Engineer: The target is a Blastococcus protein of the pyridoxamine 5'-phosphate oxidase family: MGELSLPPGVLPVGARVLDEDECRSLLRTAEVGRLAVTTGALPAIVPVPFAVHDGAVVIPTCTGSALVPAVRGAVVAFAVDSYRPRDLGGWGVNVVGPARVVADPAEAEGLAALRLFPDALTAGRCFVSVRIGLLRGWRVEDDRLG

The starting minibinder is: SNNMSEIFSEEEQQRFYQLFNKYFDLIFDEALKKGWALRLDESFDPETKILSATLRLVDEKGNVIEKVVEVTPENMEEAFEKLLEVAKEN

Predicted complex (target, then binder):
């Protein structure tokens, strides 16, 4: 097996590493994730609704949100999980990639089809897109002492 | 930012961010090949009325490479191309 074996990462106890296809499949099953950004030199984790579209995580925001300057020109992390420690297992998926604030009106019009905004919010809508650059996932089974 | 509206029309501001997004994406691909960290910032100086884009790269040894370009409506693409060249050459 040589030195090309996947090195152990920081994972929950008893976790196995998922391949990219399973990570993409699990990512599509979720509607809310956690975006990790830096604001004013401090880390923040923000729960956000999202959709996967065209190889990216698309997140609704507004033009006045502090999220906008935090993501512009930054590499960010995004995570989704369904992990209940007292249940019989769980999983998580992490994305790392370049974040951008969508600036092309034609792109923004296409993203409106994802219906990520409540109907009542009609002004100041914008999208953050995090391209999926690195994709990592894990799963824990219910007999994790084995 | 709102401050750049003193010099840039709404259409020029939109074009600036479209290019910013395009070139950040391209620069990320170069940095990923090398395992380098990166940040791309824009800033507007209200005294000089100069809009700047700043690329910061951090290599595997922790050395910082910084390039600042002044951006005008006439030179936007050329300015961002200079930033991409820094990522490619290092």
């Amino acid at each position: 097996m040589g030195e090309l074996s996947l090195p152990p990462g920081v994972l929950p106890v008893g976790a196995r590493v998922l391949d990219e296809d399973e990570c993409r499949s699990l990512l599509r099953t979720a509607e809310v994730g956690r975006l990790a950004v830096t604001t004013g030199a401090l880390p923040a984790i923000v729960p956000v609704p999202f959709a996967v579209h065209d190889g990216a995580v698309v997140i609704p925001t507004c033009t006045g949100s502090a999220l906008v300057p935090a993501v512009r020109g930054a590499v960010v992390a995004f995570a989704v999980d369904s992990y209940r420690p007292r249940d019989l297992g769980g999983w998580g998926v992490n994305v790392v990639g370049p974040a951008r604030v969508v600036a092309d009106p034609a792109e923004a019009e296409g993203l409106a089809a994802l219906r990520l905004f409540p109907d009542a919010l009609t002004a100041g809508r914008c999208f953050v897109s995090v391209r999926i650059g690195l994709l990592r996932g894990w799963r824990v089974e219910d007999d994790r002492l084995g | 930012s709102n401050n750049m509206s003193e010099i840039f029309s709404e259409e020029e501001q939109q074009r600036f961010y479209q290019l910013f997004n395009k070139y950040f994406d391209l620069i990320f691909d170069e940095a990923l090949k090398k395992g380098w960290a990166l940040r791309l910032d824009e800033s507007f100086d209200p005294e000089t009325k100069i809009l700047s884009a700043t690329l910061r790269l951090v290599d595997e040894k922790g050395n910082v490479i910084e390039k600042v370009v002044e951006v005008t409506p006439e030179n936007m693409e050329e300015a961002f191309e200079k930033l991409l060249e820094v990522a490619k050459e290092n």

Where do they meet?

Analyst: The binder's first helix lies across target strands carrying Val75, Pro98, Arg100 and Arg131, while its first strand runs beside target Gly73. All structures and binding effects here are computed predictions, not measurements.

Engineer: Binder Gln14, in the helix, rests against target Pro105. What does Q14E do?

Analyst: Predicted binding is unchanged, so we keep Gln14. Glutamate preserves the contact, and its negative charge near target Asp104 carries no evident cost.

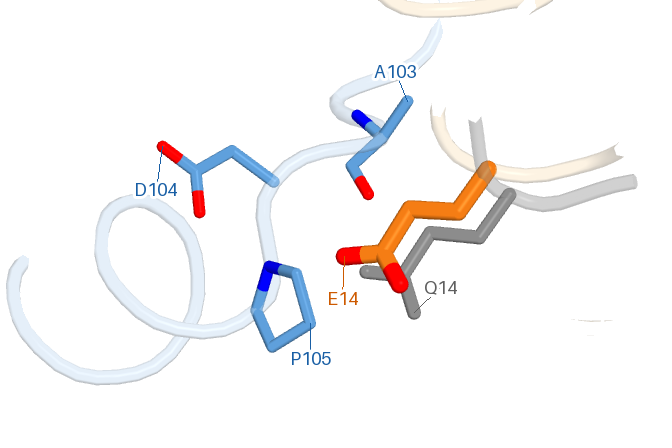
Q14E near target Asp104 and Pro105, with the old side chain gray, the new one orange and target residues blue. Here and below, any dashes link polar atoms that lie close in one sampled model; the text follows the consensus of the predictions, so the two can differ.

Engineer: One turn along, binder Gln18 meets target Ala103 and Asp104. What about Q18I?

Analyst: It is predicted to improve binding and enters the working design. Isoleucine touches the same residues, so contacts alone don't explain the gain; a nonpolar side chain may sit better against Ala103.

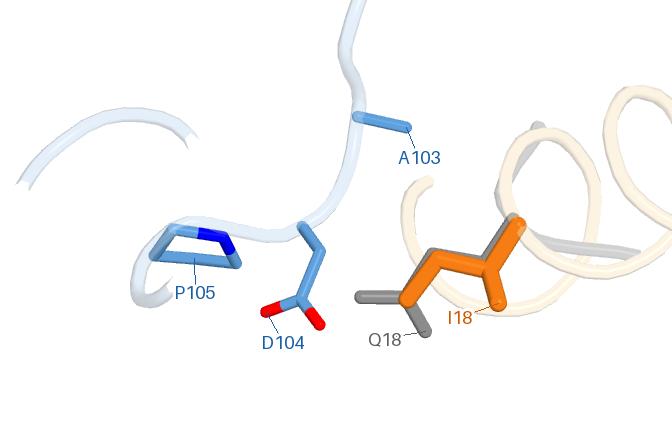
Q18I beside target Ala103, Asp104 and Pro105.

Engineer: Glu42, on the binder's strand, grazes target Arg72. And E42D?

Analyst: It is computed to be neutral and is left out. The shorter acid also only grazes Arg72, though binder Arg39 gains contact with target Ala74.

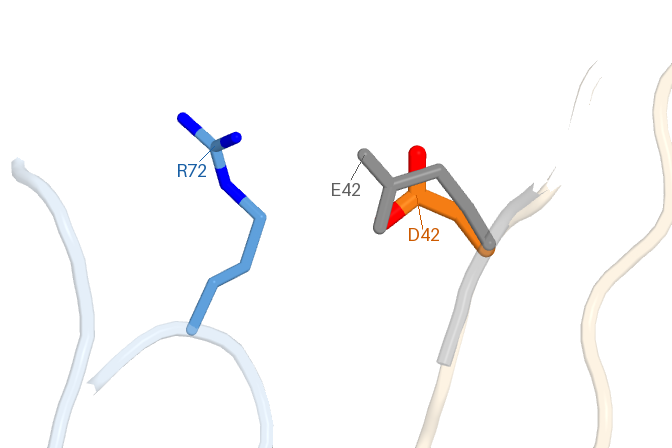
E42D with target Arg72.

Engineer: Leu32, late in the binder's helix, leans on target Leu134. How does L32Q fare?

Analyst: Predicted binding holds level, and leucine stays. Glutamine still reaches Leu134, suggesting this spot tolerates polarity, although binder Phe28 loses contact with target Gly133.

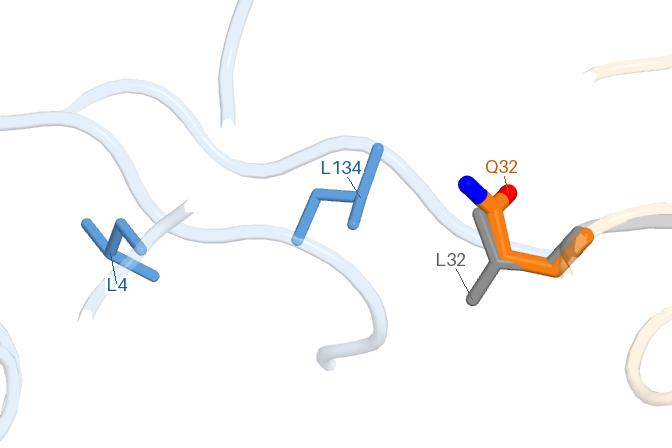
L32Q near target Leu4 and Leu134.

Engineer: Mid-helix, binder Phe24 sits against target Gly73, Ala74 and Pro98. What happens with F24Y?

Analyst: It underperforms by a wide margin in silico. Tyrosine keeps those contacts and hydrogen-bonds to the backbone of target Ala74 and Val75, but binder Phe28 loses target Gly97 and Gly133. Fitting a hydroxyl into this snug spot probably disturbs the surrounding packing.

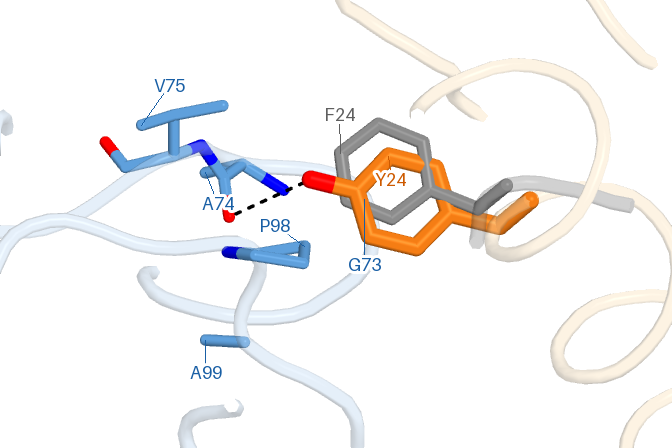
F24Y among target Gly73, Ala74, Val75 and Pro98.

Engineer: That helix residue, Phe28, covers target Val75, Gly97, Pro98 and Gly133. And F28W?

Analyst: No change in binding is predicted, so phenylalanine remains. Tryptophan trades Gly97 for target Arg131 and Leu134, suggesting room for a larger ring.

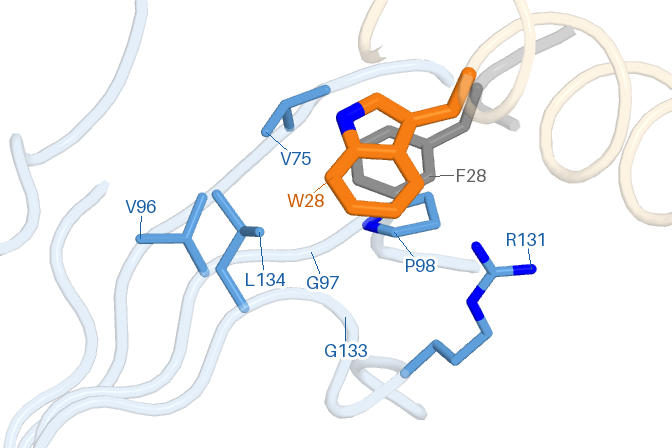
F28W with target Val75, Pro98, Arg131 and Leu134.

Engineer: On the strand, binder Arg39 touches target Gly73. What does R39Y do?

Analyst: It is expected to hurt. Tyrosine touches both Gly73 and target Ala74, while binder Phe28 loses target Gly133. That loss also accompanies the neutral L32Q, so the cause is unclear.

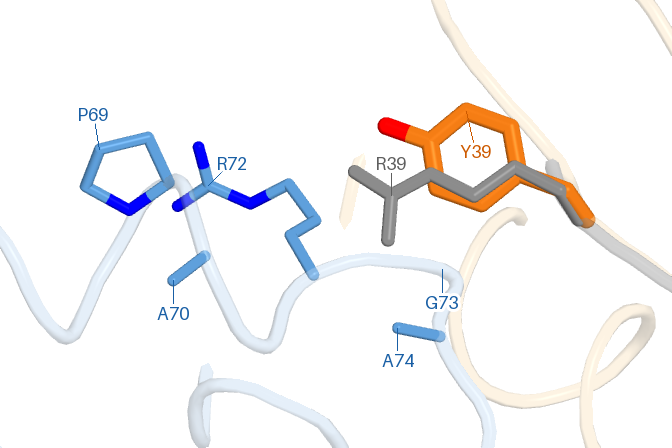
R39Y near target Arg72, Gly73 and Ala74.

Engineer: Next door, binder Leu38 contacts target Val75. What about L38P?

Analyst: Predicted binding is improved, and the working design now carries Q18I+L38P. Proline keeps the Val75 contact, while binder Leu32 gains target Leu4 and binder Arg39 gains target Ala74. The ring may hold the backbone in a shape that suits the site.

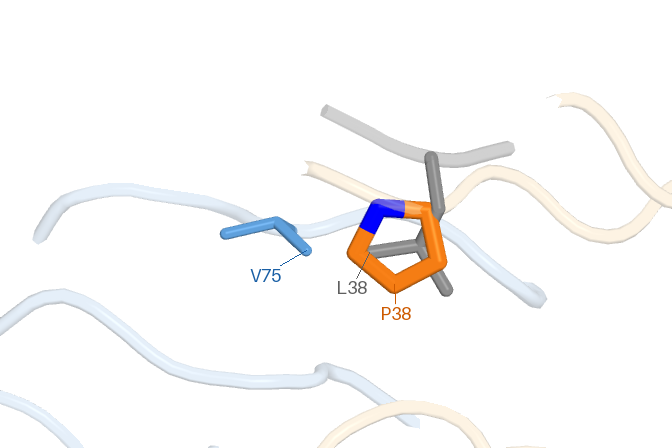
L38P against target Val75.

Engineer: In the helix, binder Asn21 lies against target Arg100 and hydrogen-bonds to the backbone of target Val101. And N21K?

Analyst: It is computed to be strongly unfavorable. The hydrogen bond disappears, and lysine puts positive charge beside Arg100; both probably contribute. Binder Tyr17 and Phe20 also lose target Arg72.

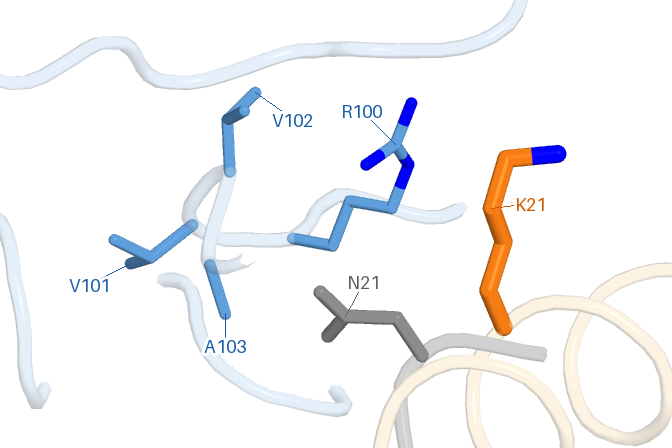
N21K beside target Arg100 and Val101.

Engineer: Back to binder Phe24, against target Gly73, Ala74 and Pro98. How does F24V do?

Analyst: It is predicted to impair binding. Valine only brushes target Gly73, Pro98 and Ala99. Together with the tyrosine design, this suggests the space needs filling with a ring that has no polar tip.

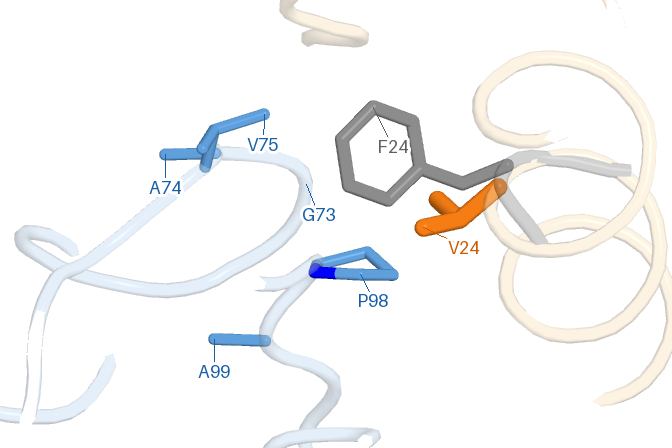
F24V with target Gly73, Pro98 and Ala99.

Engineer: Glu60, in a binder loop, touches target Met1. What follows from E60K?

Analyst: Predicted binding is about the same, and Glu60 stays. Lysine makes no lasting target contact, so the link to Met1 seems dispensable.

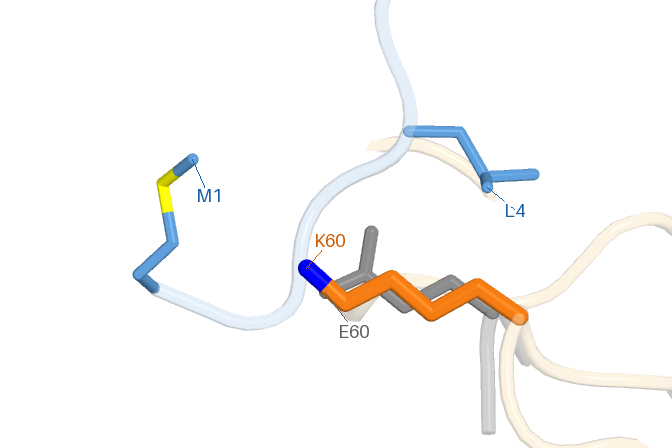
E60K near target Met1 and Leu4.

Engineer: Binder Glu42 has that faint contact with target Arg72. What if E42K reverses its charge?

Analyst: The replacement is neutral in silico and isn't adopted. Lysine has no persistent target partner. With aspartate also neutral, this position appears peripheral.

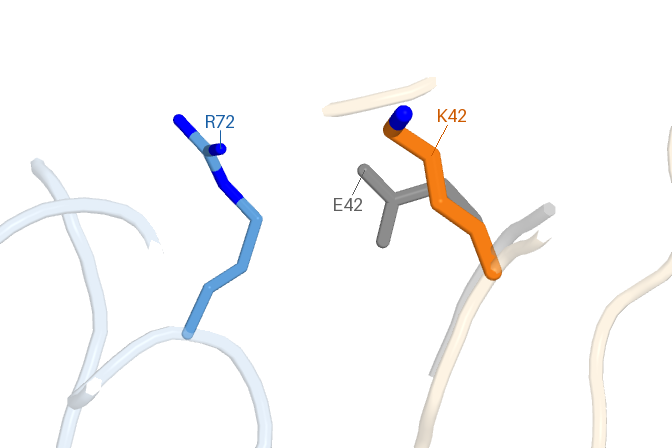
E42K with target Arg72.

Engineer: Binder Pro38 now meets target Val75. And P38I?

Analyst: Predicted binding is reduced. Isoleucine still touches Val75, as leucine and proline do, so proline's advantage plausibly comes from its backbone constraint or compact shape.

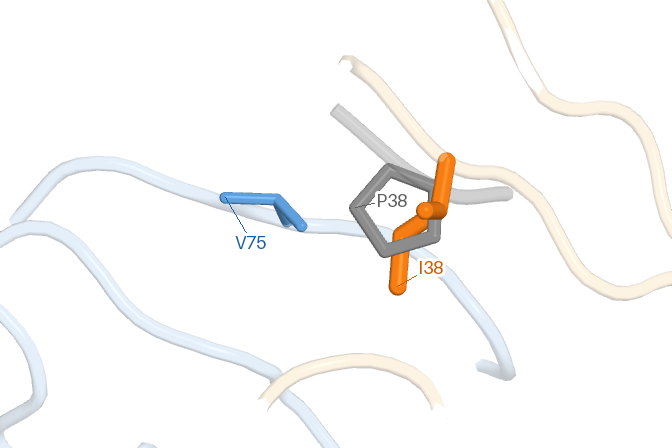
P38I against target Val75.

Engineer: Helix residue Phe20 of the binder lies over target Arg72 and Gly73. What does F20L do?

Analyst: It performs about equally in silico, and we retain Phe20. Leucine only skims both residues, so close packing seems less important here than at binder position 24.

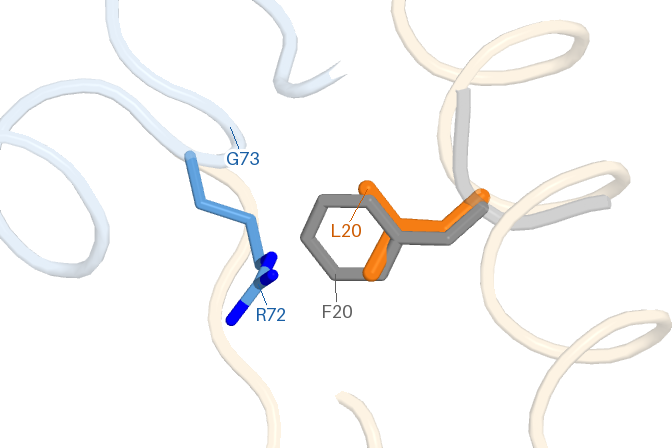
F20L beside target Arg72 and Gly73.

Engineer: Binder Ile18 touches target Ala103 and Asp104. How about I18V?

Analyst: It is expected to make little difference, so isoleucine stays. Valine keeps both contacts, consistent with a small nonpolar branch being enough.

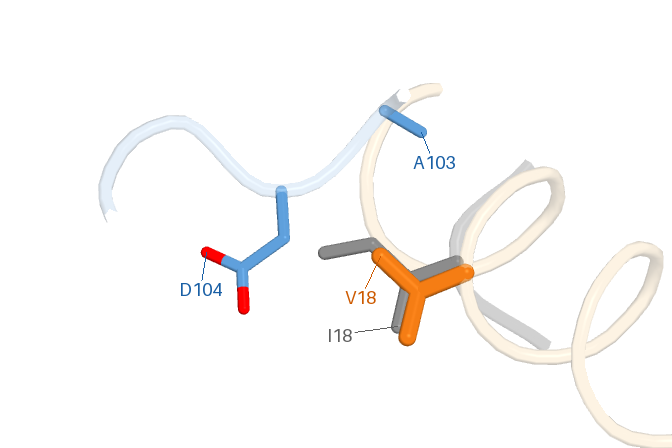
I18V beside target Ala103 and Asp104.

Engineer: On the strand, binder Leu40 forms a backbone hydrogen bond with target Gly73. And L40T?

Analyst: Predicted binding is unchanged, leaving Leu40 in place. Threonine keeps the bond, which involves only main-chain atoms.

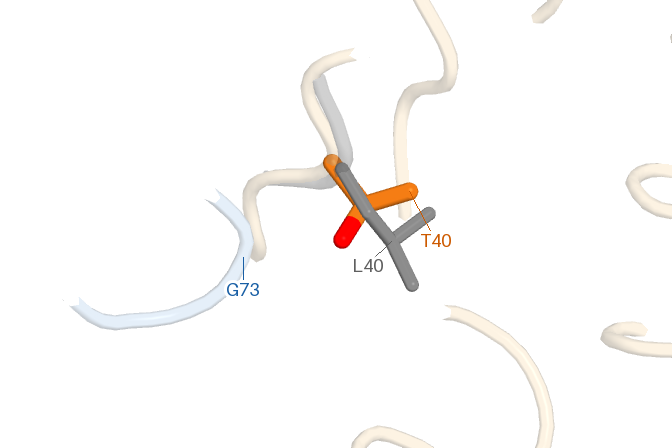
L40T with target Gly73.

Engineer: Which design comes out best overall?

Analyst: The one carrying Q18I+L38P. It far outperforms the start in silico, with a confidently predicted interface: SNNMSEIFSEEEQQRFYILFNKYFDLIFDEALKKGWAPRLDESFDPETKILSATLRLVDEKGNVIEKVVEVTPENMEEAFEKLLEVAKEN

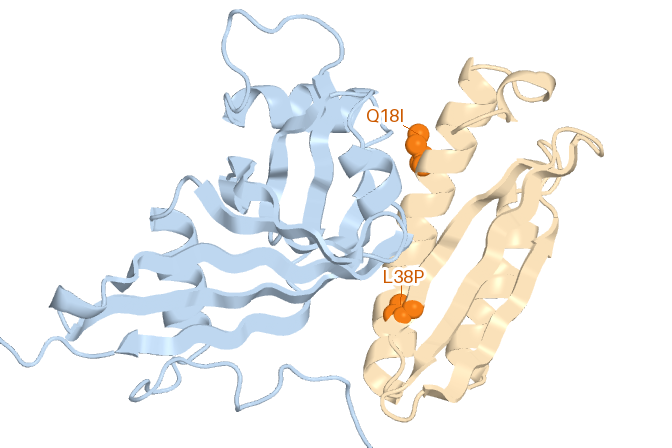
The final complex, with the target pale blue, the binder pale orange and the Q18I+L38P side chains as orange spheres.

Engineer: So what does this target want from a binder?

Analyst: The predictions favor phenylalanine at binder position 24, against target Gly73, Ala74 and Pro98, and asparagine at 21, bonded to the target's Val101 backbone. They also favor a branched nonpolar residue at 18, proline at 38, and arginine over tyrosine at 39. Either phenylalanine or tryptophan suits 28.

Binder Asp25 and Asp29 form salt bridges with target Arg131, though neither is tested by replacement. Position 40 contributes through its backbone, while 14, 20, 32, 42 and 60 tolerate the replacements tried.

Above all, the predictions argue against a hydroxyl on the ring at 24 and lysine at 21 beside target Arg100. Shrinking 24 to valine or giving up Pro38 is also expected to hurt.